# Fitting a nanobody to a Streptomyces L,D-transpeptidase

How do you cover a surface where leucines, prolines and aromatic rings sit beside arginines and amides? Burying greasy groups usually helps binding, but a buried polar group needs a partner to replace the water it loses. That is the problem posed by this site on an L,D-transpeptidase family protein from Streptomyces.

Target sequence: MTEPPPVLLRPKDGSVPLGWEAIRVARFYGLQVLTRLNPPGTVVIDPVGQAVYLFVALGATGQWPPLPEQGRLTVTTSVDLPPASRRTPPGTYWLVPPSRGAIRLTNADALRKALADLLPEWTGGLR

Starting nanobody: DVQLVESGGGLVNPGGSLRLSCAASGRDFSKRIMGWFRQAPGKEREFVVAIVLEYAIPDAVSLEGRFTISRDNAKNTVYLQINSLRPEDTAVYYCASDGRFSGRDFTDPDGVGYWGQGTLVTVSS

A model of the two together, with the target as the first chain:
Amino acid sequence: MTEPPPVLLRPKDGSVPLGWEAIRVARFYGLQVLTRLNPPGTVVIDPVGQAVYLFVALGATGQWPPLPEQGRLTVTTSVDLPPASRRTPPGTYWLVPPSRGAIRLTNADALRKALADLLPEWTGGLR
Amino acid sequence: DVQLVESGGGLVNPGGSLRLSCAASGRDFSKRIMGWFRQAPGKEREFVVAIVLEYAIPDAVSLEGRFTISRDNAKNTVYLQINSLRPEDTAVYYCASDGRFSGRDFTDPDGVGYWGQGTLVTVSS
């Protein structure tokens, strides 16, 4: 119900494992989903791939329905994070930057609902 | 319906600056994707920059930081600050807003829901 805690981009002493997974979606849908989140967490844009990455707590998508092909929606833990100061292309950059060196997570249930509104084939593709 | 009215265009010397304004009508302005396109003589309309919530989405490296978008939600207005103007920036500048879900990227003119009438910027030699 509350927002998940921030996840450090790089643990200072290496003692804390990576605590996020990323939702990759085509940029059109990713930008539209931002207007449905209040607020969004950290966001990365990949201009070459025309995609957006949003970050949720690791394991938070385990209850999601099977992902649709619509929107090229995928879940990954493999993201080339841009340098902390990169806010513009070329290459990947932070649209919504991390805060004080930590990725701010988006609530996974809110993200799922927002994406489902934009991707009508998601719920209809369960069979 | 959304109506968009641009202003602030004109004739300017190279190296000069202009601030374009776009007054928008309608509800939920703060939640809309707003942006600017331009059309040079003989060219197709091309994306310049957009703003989603408070976050700008620039055209890639071609802008070199010379174009800055901002919005004032209290005034339902979006701005385009253009610095270090060059003759190649001569164009009609259009304010744009998203509309009903179209399935097309906002950076594609066909993905835009609403257009203003445009304001002409001329950069003299």

Every structure and binding outcome here is computed, and none comes from an experiment. Each variant is built from and compared with the working design, the best so far. Numbering runs sequentially along each chain, with no antibody scheme, and residues belong to the nanobody unless marked as the target's.

## 1. K31G, Y55V and R104A

Problem: Y55 in CDR2 rests on target L95 and V96. K31 in CDR1 grazes target T35 and N38, and R104 in CDR3 grazes target F28. What does shrinking all three do?

Solution: Predicted binding weakens sharply, with no reliable placement on the target. Losing the aromatic ring may matter, but the mutations cannot be separated.

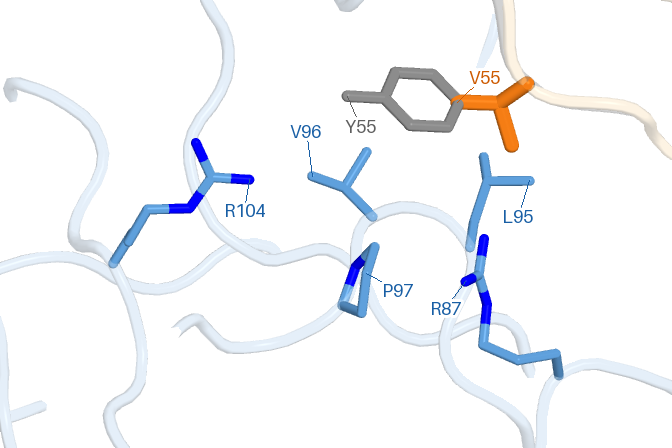
Y55V laid onto the earlier pose near target L95, V96 and P97, with the old side chain gray, the new one orange and target residues blue. The close-ups each come from a single predicted structure, whose polar contacts are dashed; a bond that most other predictions lack is treated as absent in the text.

## 2. I33E, L53F and D98Y

Problem: I33 in CDR1 contacts target Q32, which D98 in CDR3 brushes, while L53 in CDR2 meets target P40. How do an acid and two rings fare?

Solution: The combination is computed to be highly unfavorable. No trustworthy complex emerges, so contacts cannot say why.

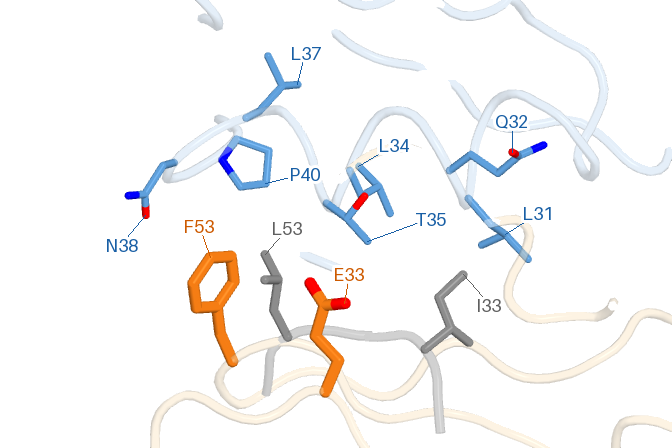
L53F and I33E near target Q32, T35 and P40.

## 3. K31N, L53K and I57L

Problem: K31 skims target T35 and N38, L53 meets target P40, and I57 in CDR2 lies against target L31 and L95. What happens when all three change?

Solution: The variant is predicted to strengthen binding and becomes the working design. K53 hydrogen-bonds to target N38 and the backbone of target L37, a plausible source of the gain, though not isolated here. N31 remains peripheral, L57 keeps target L95, and Y55 gains target P40.

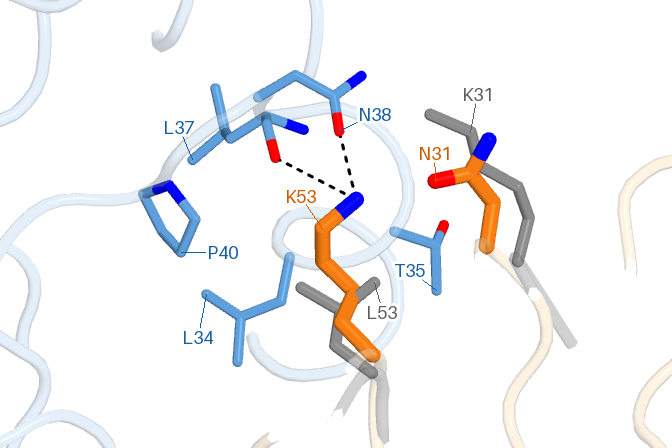
L53K and K31N near target T35, L37, N38 and P40.

## 4. G99N

Problem: G99 in CDR3 has no lasting contact with the target. Does adding a side chain matter?

Solution: G99N is computed to be favorable and is carried forward. N99 only brushes target F28 and Q32, and R100 now sits near the like-charged target R36, so the contacts do not explain the gain.

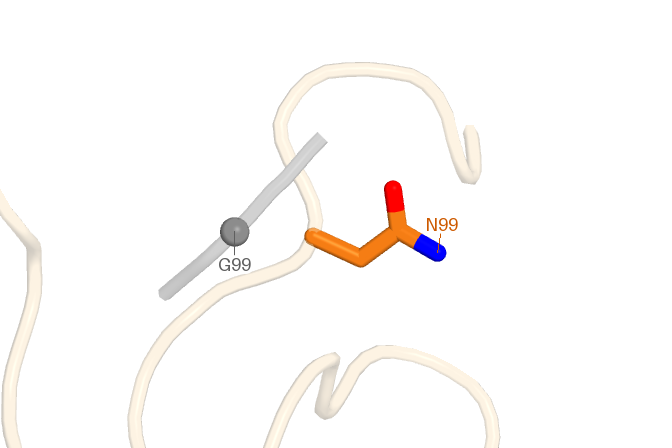
G99N, with no target residue near enough to draw.

## 5. L57Q

Problem: L57 leans on target L95. How does a polar side chain of similar size compare?

Solution: It is predicted to impair binding severely. Q57 merely skims target R27, L31, Y93 and L95, although V61 gains target P89. An amide probably substitutes poorly for hydrocarbon against this largely greasy patch.

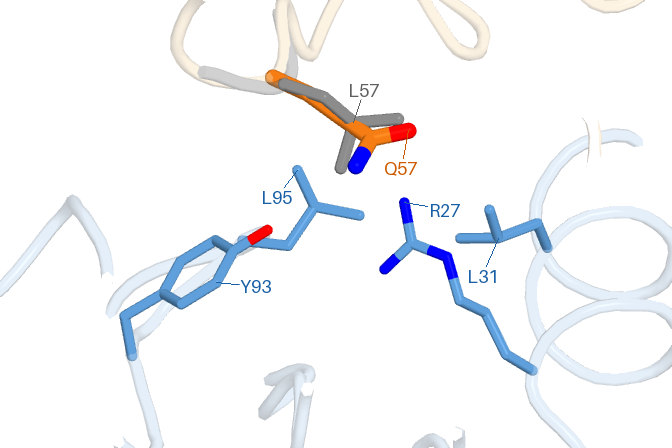
L57Q among target R27, L31, Y93 and L95.

## 6. K53L

Problem: K53 lies along target T35 and hydrogen-bonds to target L37 and N38. What does restoring leucine do?

Solution: The reversal is predicted to weaken binding. L53 contacts target T35 and P40, but the hydrogen bonds vanish and Y55 loses target P40. This suggests that lysine's amine contributes something hydrocarbon cannot.

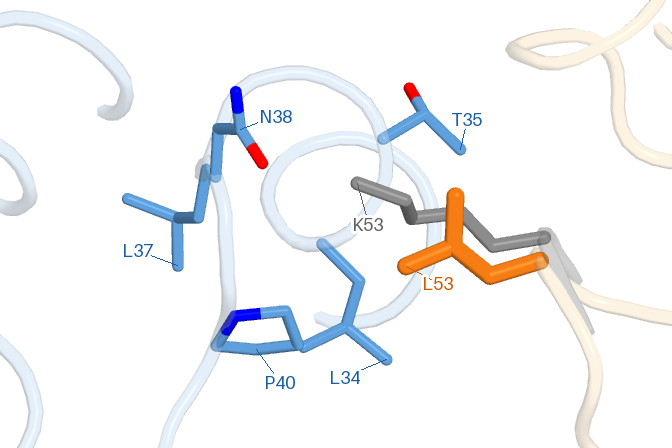
K53L near target T35, L37, N38 and P40.

## 7. D105Q

Problem: D105 in CDR3 sits against target R27 in a salt bridge. What if a neutral amide replaces it?

Solution: The swap is computed to be unfavorable. Q105 still touches target R27 and hydrogen-bonds to it and target Q50, but these bonds seem worth less than the charge pair.

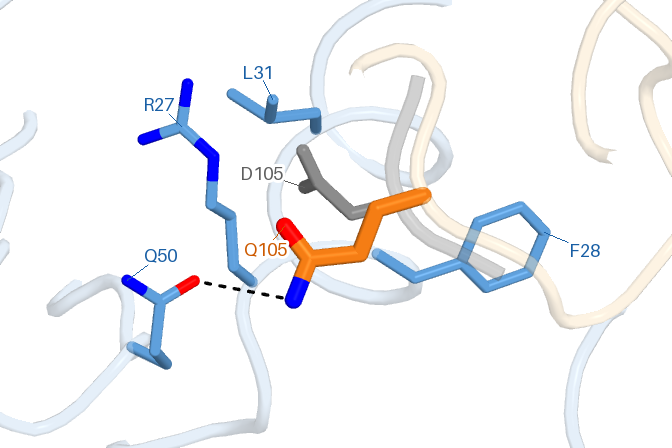
D105Q near target R27 and Q50.

## 8. K53T

Problem: K53 reaches past target T35 to target L37 and N38. How does a short polar residue fare?

Solution: Predicted binding is much weaker. T53 keeps target T35 but appears too short for lysine's hydrogen bonds. Y55 loses target P40 and P58 loses target P89, and new contacts at N31 and L57 evidently do not compensate.

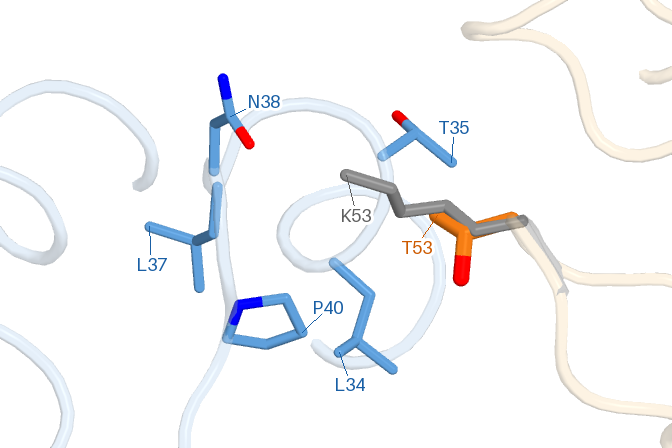
K53T near target T35, L37 and N38.

## 9. I33P

Problem: In the working design, I33 rests on target L31. What does proline do here?

Solution: The mutation is computed to be strongly unfavorable. P33 only grazes target T35, and D98 loses a hydrogen bond to target Q32. Proline's shorter reach and constrained backbone may both contribute.

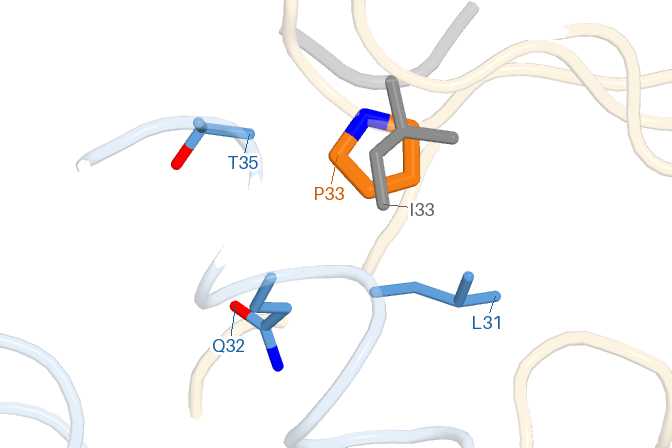
I33P near target L31, Q32 and T35.

## 10. P58E, D98N and N99G

Problem: P58 in CDR2 nestles against target T88, P89 and Y93. D98 hydrogen-bonds to target Q32, and N99 brushes target F28 and Q32. What follows from replacing them together?

Solution: The trio is predicted to impair binding. E58 retains only target T88, while N98 and G99 make no stable contact. Each could contribute, including the reversal of G99N.

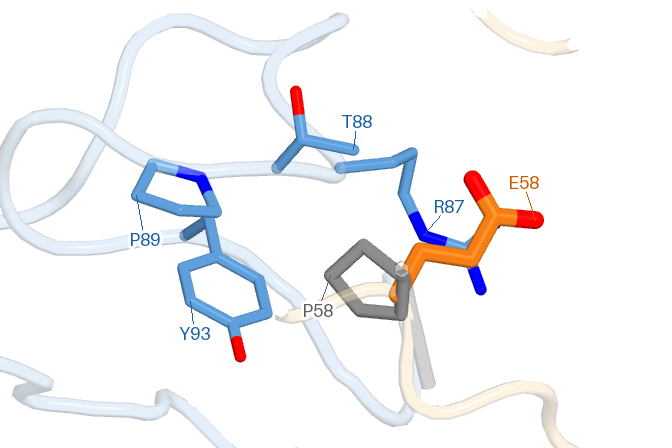
P58E near target T88, P89 and Y93.

## 11. D98Q

Problem: D98 hydrogen-bonds to target Q32. How does a longer, neutral partner compare?

Solution: Binding is predicted to weaken. Q98 lies against target Q32 without the hydrogen bond, so aspartate's length or charge probably suits that amide better.

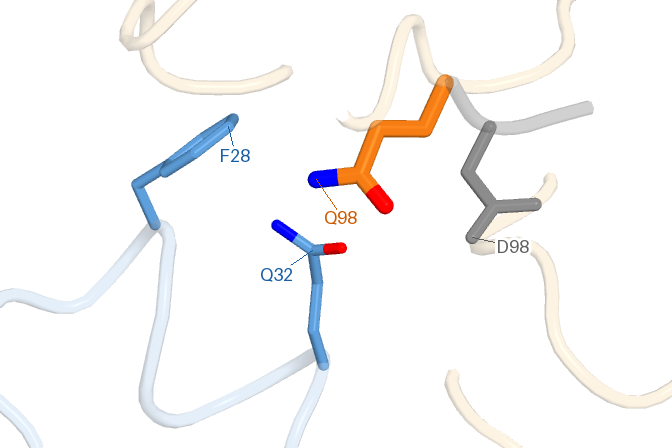
D98Q near target F28 and Q32.

## 12. Y55F

Problem: Y55 covers target P40, L95 and V96. Does its hydroxyl matter?

Solution: Predicted binding is essentially unchanged, and the working design keeps tyrosine. F55 covers the same residues, suggesting that the ring does the work.

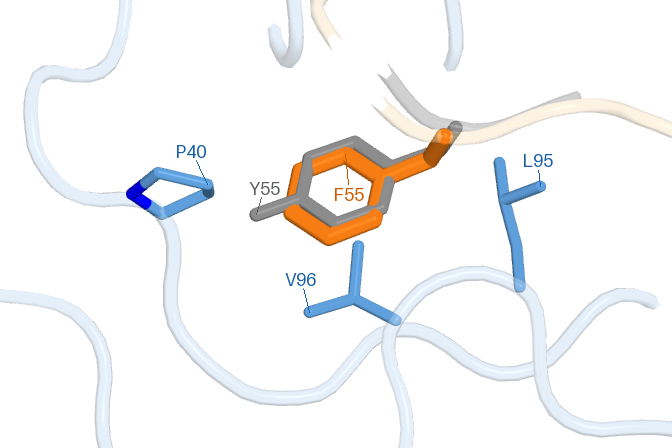
Y55F near target P40, L95 and V96.

## 13. V52F

Problem: V52 in CDR2 sits against target L31 and L34. What does a larger hydrophobe do?

Solution: V52F is predicted to weaken binding greatly. F52 adds target T35, but K53 loses its hydrogen bonds and Y55 loses target P40. The ring likely pushes its neighbors out of position.

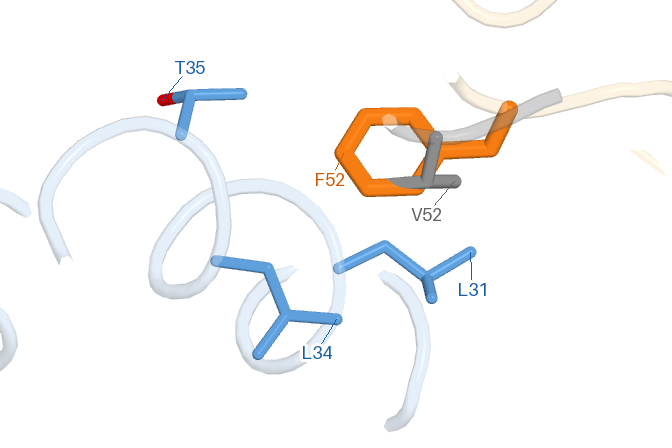
V52F near target L31, L34 and T35.

## 14. V52L, R100E and D105W

Problem: V52 touches target L31 and L34, R100 in CDR3 lies near target R36, and D105 pairs with target R27. What comes of changing size and charge together?

Solution: The variant is computed to be very unfavorable. L52 moves to target L95, E100 has no persistent partner, and W105 lands on target P39, P40 and V96. With the salt bridge gone and I33, K53 and Y55 losing contacts, the whole nanobody appears to shift, though no single mutation can be blamed.

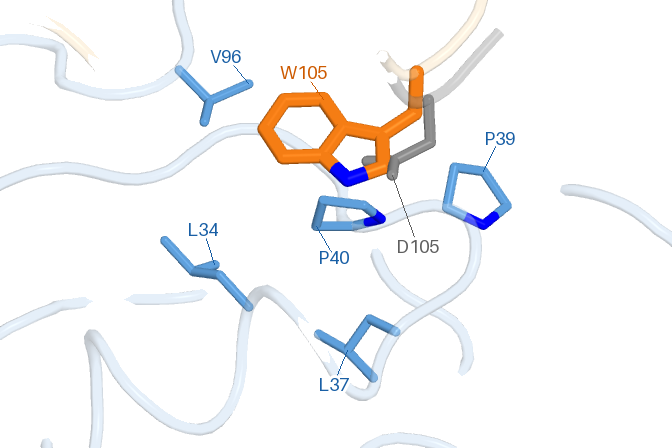
D105W near target P39, P40 and V96, with the old binder laid onto the new pose.

## 15. S102D

Problem: S102 in CDR3 lightly touches target F28. How does an acid fare there?

Solution: It is predicted to impair binding. D102 makes the same glancing contact, while D105 fits less closely against target R27. Repulsion between the nearby acids is one possible cause.

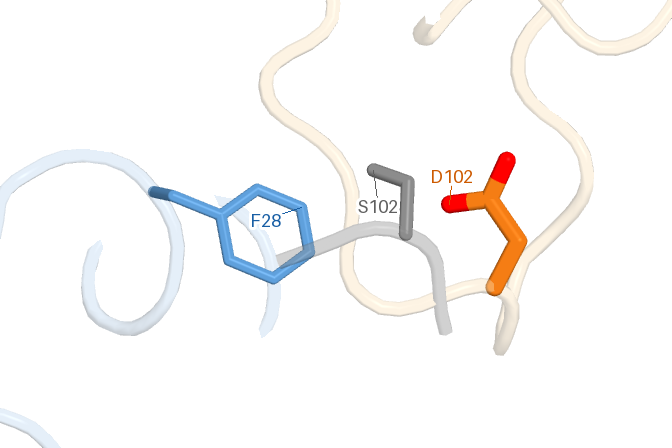
S102D beside target F28.

## 16. P58H

Problem: P58 contacts target T88, P89 and Y93. What changes with histidine's ring?

Solution: P58H is predicted to improve binding and joins the working design. H58 keeps those contacts and adds a backbone hydrogen bond with target Y93, which may explain the gain. Nearby, Y55 picks up target P97, and L57 trades target L95 for target L31 and I45.

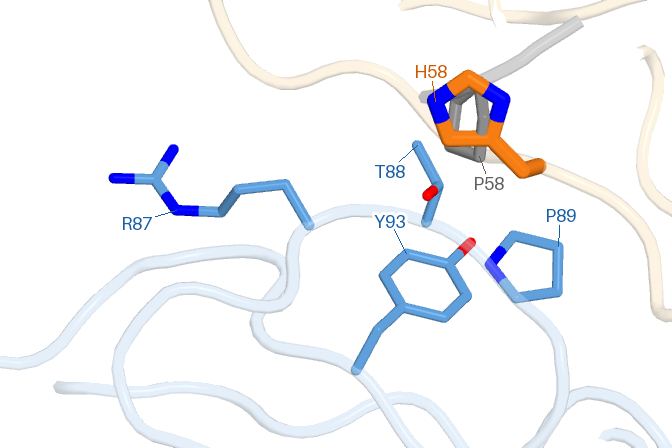
P58H near target T88, P89 and Y93.

## 17. G103R

Problem: G103 in CDR3 skims target F28 and Y29. What does a long, positive side chain do?

Solution: The mutation is computed to be unfavorable. R103 only grazes target F28 and Q70, while V52 loses target L31 and D105 loses target Q50. The added bulk may unsettle the interface without finding a firm partner.

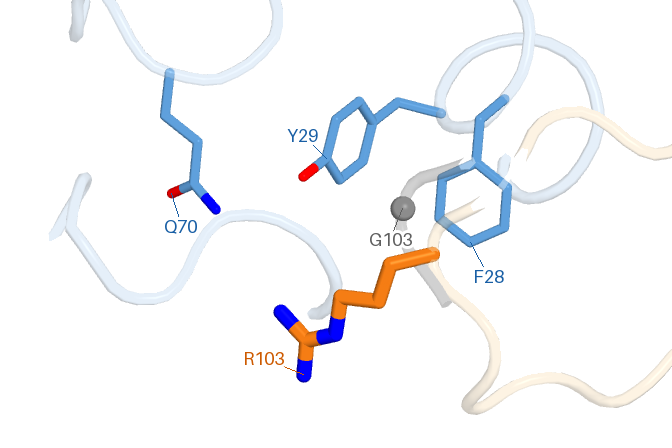
G103R near target F28, Y29 and Q70.

## What this target wants

The best design carries K31N, L53K, I57L, P58H and G99N. It is predicted to bind far better than the starting nanobody, through a confidently modelled interface.

Final sequence: DVQLVESGGGLVNPGGSLRLSCAASGRDFSNRIMGWFRQAPGKEREFVVAIVKEYALHDAVSLEGRFTISRDNAKNTVYLQINSLRPEDTAVYYCASDNRFSGRDFTDPDGVGYWGQGTLVTVSS

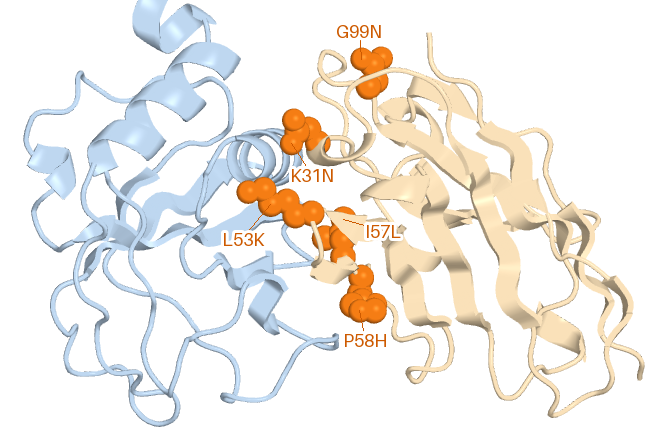
The final complex, with the target pale blue, the nanobody pale orange and the mutated side chains as orange spheres.

The predictions favor a closely fitted hydrophobic center: isoleucine at 33, a small valine at 52 and an aliphatic residue at 57 around target L31, with an aromatic ring at 55 over target L95 and V96.

Around that center, they favor specific polar partners. Lysine at 53 reaches target L37 and N38, histidine at 58 meets target Y93, and aspartate at 98 bonds to target Q32. Aspartate at 105 pairs with target R27, which also hydrogen-bonds to T107. Asparagine is preferred to glycine at 99, for reasons the contacts leave open.

They argue against a bulky ring at 52, proline at 33, glutamine at 57, leucine or threonine at 53, and glutamine in place of the aspartates at 98 and 105. At the lightly contacting positions 102 and 103, they favor the small, neutral originals over the charged residues tried.